Interviewer: What is the target, and where does the binder sit?

Designer: It is a protein from Bacilli containing an AraC-type arabinose-binding/dimerisation domain. The binder, a nanobody, is modelled against a patch of strands and loops. All structures and outcomes here are computed predictions, not assay measurements.

Interviewer: The target sequence is: MQVISTPYVLNERKKQAGKVFETSKAQVLNIQLKSGESIPDHFADCDVLIIVRSGIVSFTVNDETVELTSESLLHMEPKELHSLTAKEDADVVVVKIK

The starting nanobody is: EVQLVESGGGLVQPGGSLRLSCAASGFLANVQGMAWYRQAPGKGRELVAGIMGSGVIYYADSVKGRFTISRDNAKNTLYLQMNSLRPEDTAVYYCAALAESPVRPGNFEFYWGQGTLVTVSS

Numbering runs sequentially along each chain, not by an antibody scheme. Take G106S+N107S, in CDR3. The binder's Gly106 makes a backbone-to-backbone hydrogen bond with target Lys19, and its Asn107 rests against target Gln16. Would you keep this design or drop it?

Designer: Either way; predicted binding hardly shifts, so the start remains the running best. Ser106 retains the backbone bond, while Ser107 hydrogen-bonds to the target's Gln16 and Ala17 backbone. Those new bonds may merely replace bonds to water.

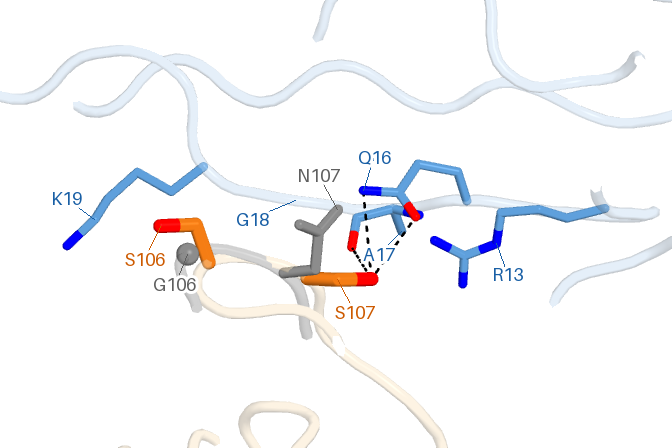
G106S+N107S is shown near target Gln16, Ala17 and Lys19, with old side chains gray, new ones orange and target residues blue. Each close-up shows one of several predicted models, with close polar atoms joined by dashes; the text goes by what most predictions agree on, which may be fewer bonds.

Interviewer: In CDR2, Tyr58 lies against target Phe43 and Leu81. Suppose I claim Y58N makes a better binder. Agree or disagree?

Designer: Disagree; it is predicted to bind far worse. No reliable bound arrangement emerges. A small polar amide may be a poor partner for those two hydrophobic side chains.

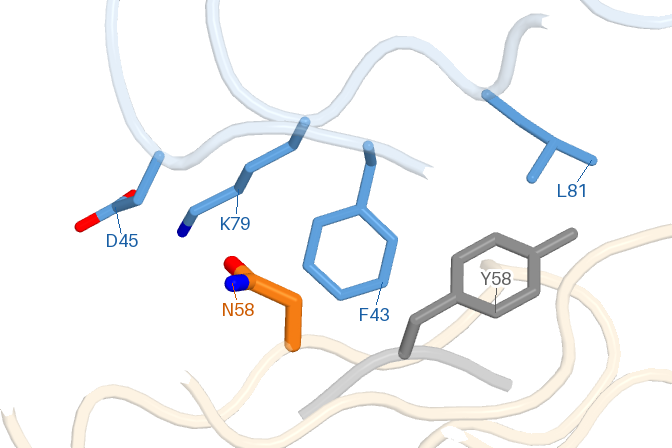
Y58N is shown with target Phe43, Asp45, Lys79 and Leu81.

Interviewer: Phe108 in CDR3 pairs its backbone with that of target Ala17. Does F108P weaken or strengthen the association?

Designer: It greatly weakens the predicted association, leaving the binder's placement uncertain. Proline lacks a backbone NH and restricts the chain's shape, so it probably disrupts pairing with the target strand. It also removes the aromatic ring.

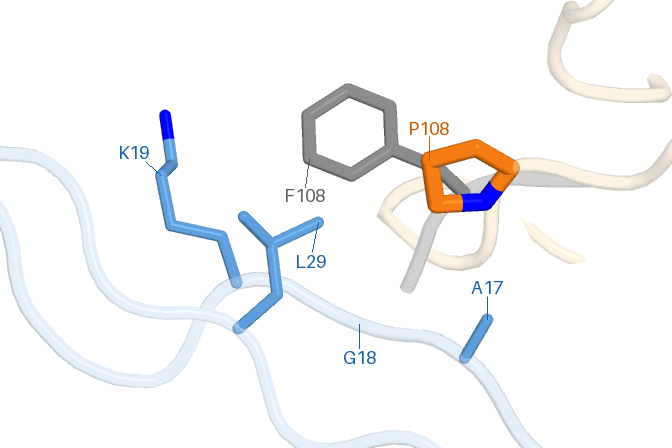
F108P is shown with target Ala17, Gly18, Lys19 and Leu29.

Interviewer: Phe110, also in CDR3, sits on target Ile39 and Pro40. Which way does binding move with F110M?

Designer: Sharply downward in the prediction, with no dependable structure of the complex. Methionine is hydrophobic too, so I suspect the flat, rigid ring matters. Aromatic rings often stack well against proline.

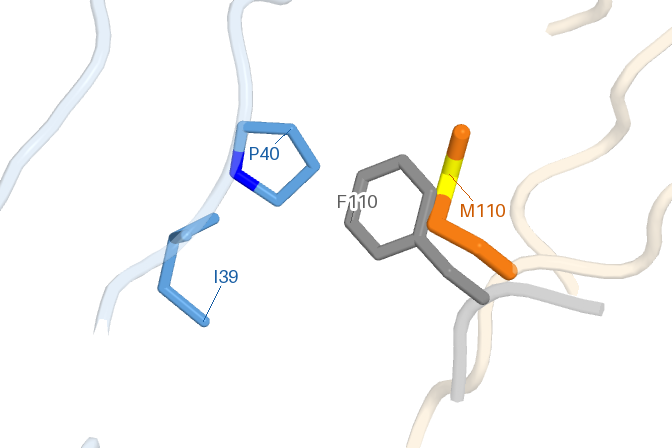
F110M is shown with target Ile39 and Pro40.

Interviewer: Ser54 in CDR2 hydrogen-bonds to target Asp45. Keep S54R or drop it?

Designer: Predicted binding is about the same, so serine stays. Arginine only grazes Asp45, and no salt bridge appears despite the opposite charges. The original hydrogen bond seems to contribute little.

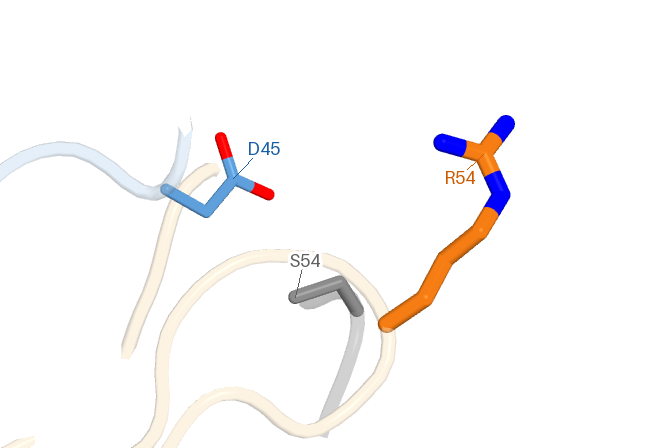
S54R is shown beside target Asp45.

Interviewer: Y58A+G106N replaces the tyrosine against target Phe43 and Leu81, and the glycine bonded to target Lys19. I claim it beats the running best. Do you agree?

Designer: I agree; it is predicted to bind far better and becomes the running best. Ala58 touches target Phe43 and Lys79, and Asn106 keeps the backbone bond. Binder Met52 gains contact with target Asp45, while framework Trp112 loses target Pro40. Alanine might let CDR2 settle closer without the polarity asparagine brings to position 58, but neither edit appears alone, so neither can take the credit.

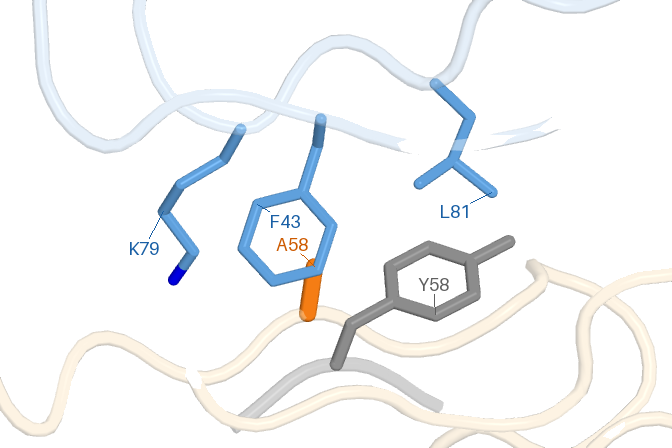
Y58A is shown with target Phe43, Lys79 and Leu81.

Interviewer: In that design, binder Val56 touches target Asp45 and Lys79, while binder Phe108 bonds to target Ala17 and leans on Leu29. Does V56L+F108S strengthen or weaken binding?

Designer: It weakens predicted binding severely, and no trustworthy pose results. Losing the ring against Leu29 is a plausible cause, though the larger leucine at 56 could contribute.

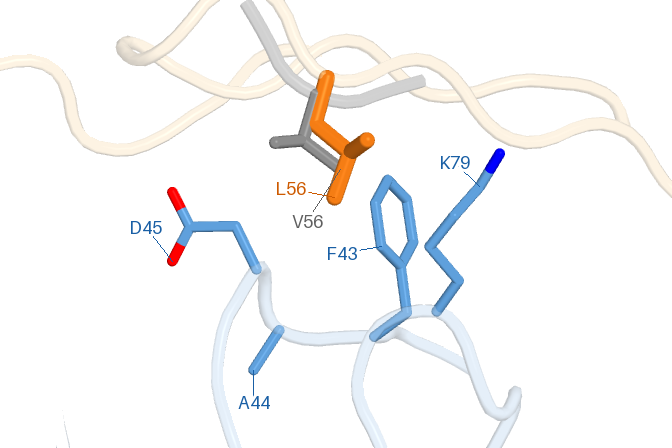
V56L is shown with target Phe43, Ala44, Asp45 and Lys79.

Interviewer: Met52 in CDR2 lies along target Phe43, Ala44 and Asp45. In which direction does M52L take binding?

Designer: Upward; predicted binding improves, and the edit joins the running best. Leu52 touches the same residues, while framework Tyr37 gains packing against target Asp41 and Trp112 regains target Pro40. Leucine, branched and less flexible, may fit this loop with less loss of freedom.

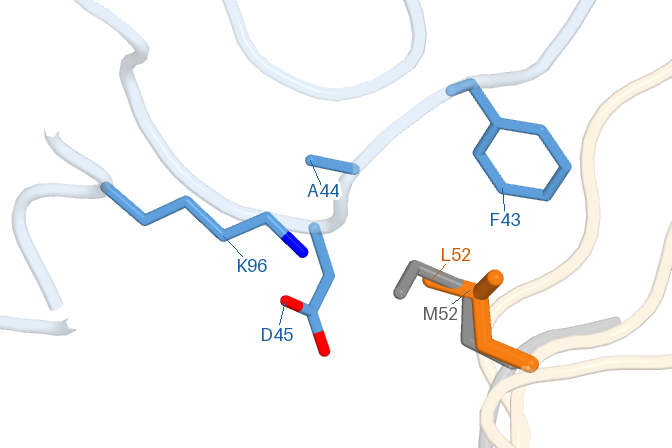
M52L is shown with target Phe43, Ala44 and Asp45.

Interviewer: Arg104 in CDR3 rests against target Arg13, bringing two positive charges together. Would you keep R104D?

Designer: Drop it; predicted binding suffers. Yet Asp104 forms a salt bridge with Arg13, binder Tyr37 reaches target Pro40, and binder Asn107 bonds to the target's Ala17 backbone. These contacts don't explain the decline.

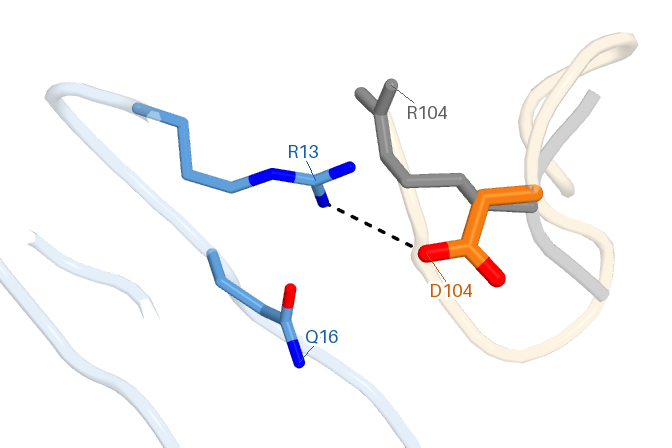
R104D is shown with target Arg13 and Gln16.

Interviewer: F108Y adds a hydroxyl to the binder residue that meets target Ala17 and Leu29. My claim is that it binds better. Agree or disagree?

Designer: Disagree; the prediction is about equal, so phenylalanine stays. Tyr108 keeps both contacts and adds one with target Lys19, while binder Tyr37 loses its packing against target Asp41. Either aromatic ring seems to serve.

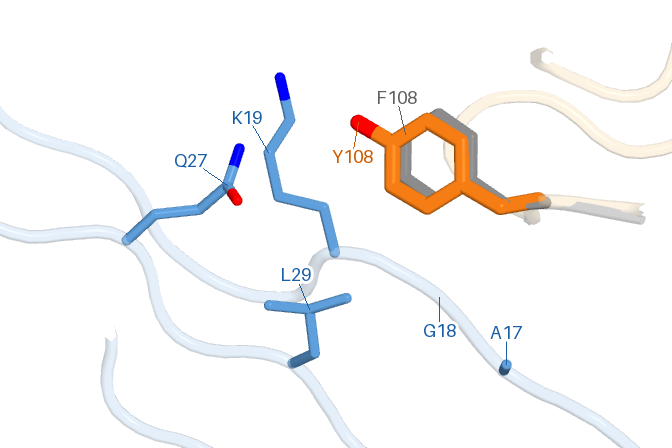
F108Y is shown with target Ala17, Lys19 and Leu29.

Interviewer: Ile57 in CDR2 hydrogen-bonds through its backbone to target Lys79. Does I57L weaken or strengthen the association?

Designer: It weakens the modelled association. Leu57 makes the same bond, so the contacts offer no explanation. Possibly isoleucine's branching near the backbone helps hold this segment extended.

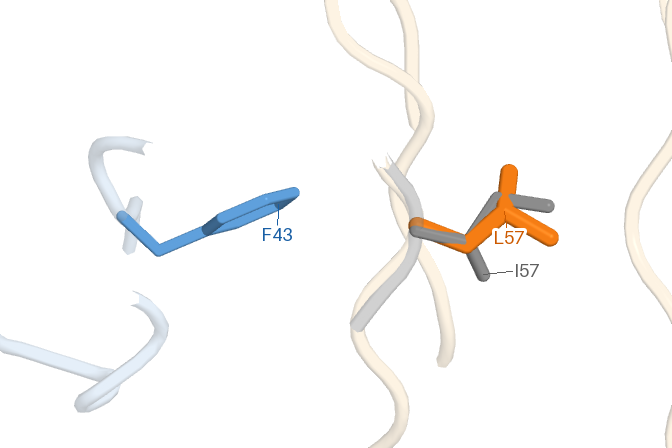
I57L is shown with target Phe43.

Interviewer: V56Y+F108L changes the valine against target Asp45 and Lys79, and the phenylalanine at target Ala17 and Leu29. Which way does binding go?

Designer: Steeply downward, by prediction. Tyr56 keeps valine's partners and adds target Phe43, Ala44 and Pro78. Leu108 holds the backbone bond but loses Leu29. Elsewhere, binder Glu100 gains a salt bridge to target Lys19 and binder Asn107 a hydrogen bond to target Gln16, but framework Tyr37 and Leu47 stop packing against target Asp41. The lost ring or the bulk at 56 could be responsible; extra contacts need not mean a better fit.

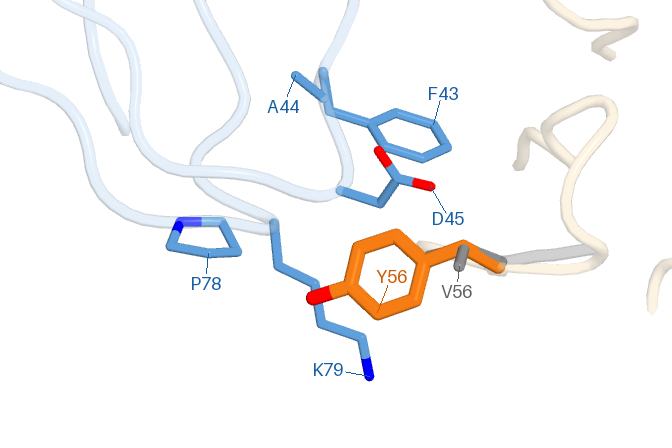
V56Y is shown with target Phe43, Ala44, Asp45, Pro78 and Lys79.

Interviewer: Binder Leu52 lines target Phe43, Ala44 and Asp45. Keep L52K or drop it?

Designer: Drop it; computed binding is far worse, with no convincing placement on the target. Although Asp45 offers an opposite charge, burying lysine beside Phe43 probably costs too much.

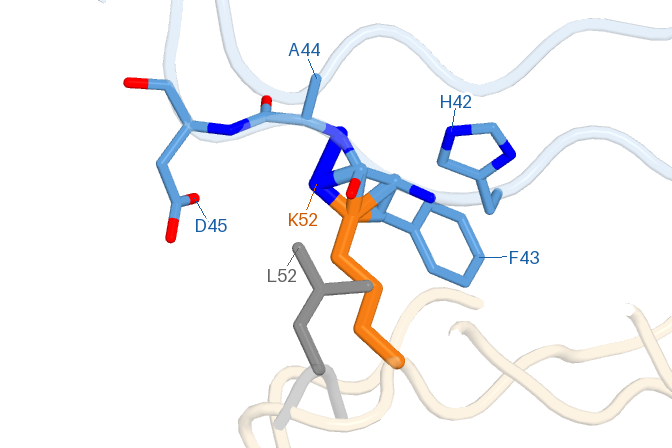
L52K is shown with target His42, Phe43, Ala44 and Asp45.

Interviewer: Binder Phe110 still covers target Ile39 and Pro40. Say I claim F110V improves on the running best.

Designer: I disagree; it is expected to bind far worse, and its bound position is unresolved. As with methionine, being hydrophobic seems insufficient, and valine may also be too short.

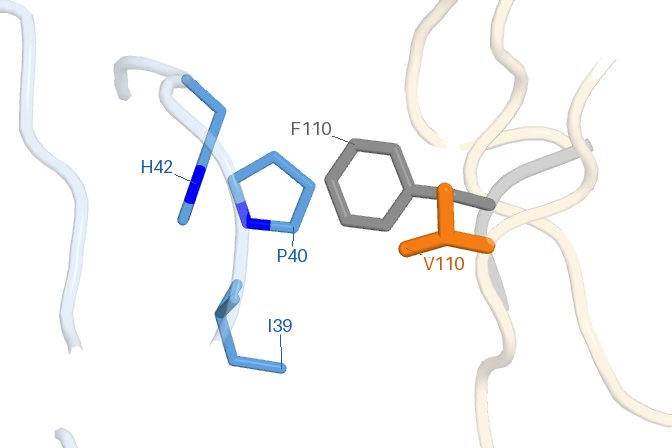
F110V is shown with target Ile39, Pro40 and His42.

Interviewer: L52F+F108Y alters the leucine along target Phe43 to Asp45, and the ring against target Leu29. Stronger or weaker?

Designer: Much weaker in the prediction, without a reliable complex to inspect. Since F108Y alone changes little, L52F is the likelier cause, perhaps because its ring crowds the target loop.

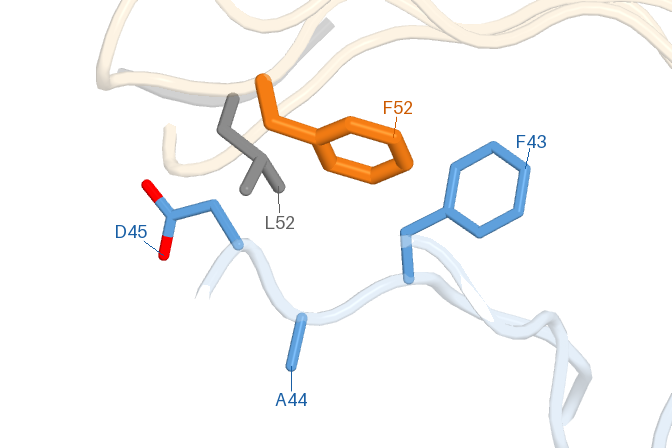
L52F is shown with target Phe43, Ala44 and Asp45.

Interviewer: Gly33 in CDR1 has no consistent contact with the target. What direction does binding take with G33M?

Designer: Upward; predicted binding improves, making this the running best. Met33 reaches target His42 and Phe43, although binder Phe110 loses target Ile39. The flexible nonpolar chain probably fills space that glycine leaves empty.

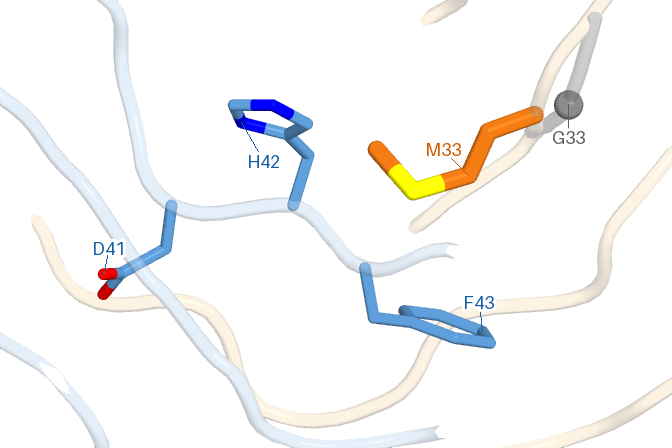
G33M is shown with target Asp41, His42 and Phe43.

Interviewer: Binder Phe110 now rests only on target Pro40. Would you keep F110T?

Designer: Drop it; predicted binding falls. Thr110 scarcely reaches Pro40, again suggesting that the ring matters. The loss is smaller than with methionine or valine, but the surrounding design differs, so threonine isn't necessarily a better substitute.

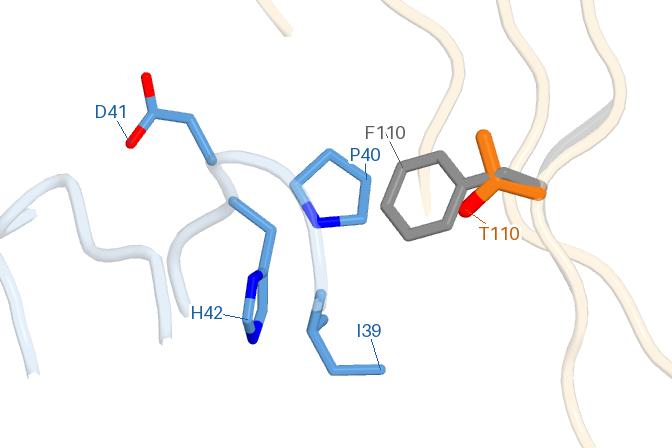
F110T is shown with target Ile39, Pro40, Asp41 and His42.

Interviewer: Tyr59 in CDR2 just brushes target Leu81, and Asn107 in CDR3 touches target Gln16. I claim Y59L+N107Q binds better. Agree or disagree?

Designer: Disagree; it is predicted to be about equal, and the running best stands. Leu59 remains at the fringe of Leu81, and Gln107 still touches Gln16. Both positions appear tolerant.

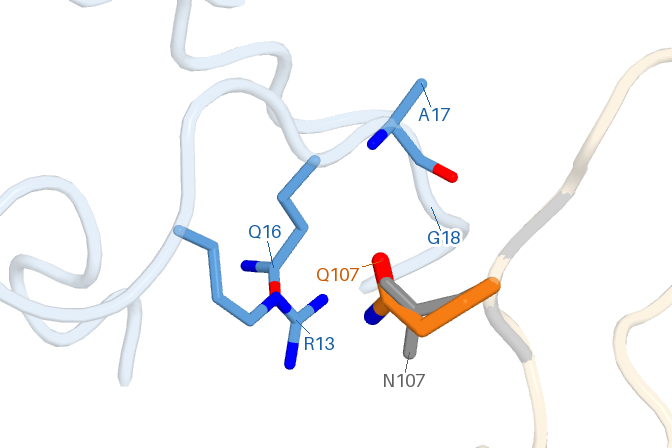
N107Q is shown with target Arg13, Gln16, Ala17 and Gly18.

Interviewer: Which design ranks highest overall?

Designer: The one carrying G33M+M52L+Y58A+G106N. It is predicted to bind far better than the start, with a confidently modelled interface.

Its sequence is: EVQLVESGGGLVQPGGSLRLSCAASGFLANVQMMAWYRQAPGKGRELVAGILGSGVIAYADSVKGRFTISRDNAKNTLYLQMNSLRPEDTAVYYCAALAESPVRPNNFEFYWGQGTLVTVSS

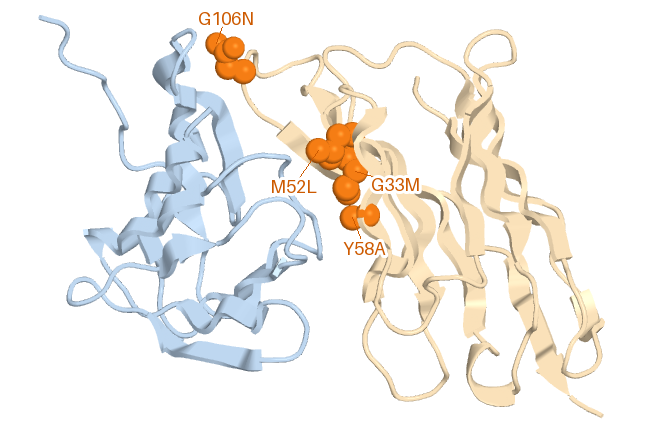
The whole final complex is shown with the target pale blue, the binder pale orange and side chains that differ from the start as orange spheres.

Interviewer: So what does this target want from a binder?

Designer: The predictions favor well-sized nonpolar side chains around target Phe43: methionine at binder position 33, leucine at 52 and alanine at 58, the last supported only together with Asn106. They also favor aromatic rings in CDR3, with phenylalanine or tyrosine at 108 against target Leu29, and phenylalanine at 110 against target Pro40.

Backbone hydrogen bonds join binder positions 106 and 108 to target Lys19 and Ala17, while framework Tyr37 and Leu47 hold target Asp41. The binder's Ile57 and Arg104 are preferred over the alternatives seen, and Val56 is prudent to retain, though its edits never appear alone. Positions 54, 59 and 107 look more forgiving.

The predictions argue against lysine or a bulky ring at 52, asparagine at 58, and removing either of those CDR3 rings. Nor do they reward an added salt bridge or hydrogen bond by itself; nonpolar fit seems to count for more on this surface.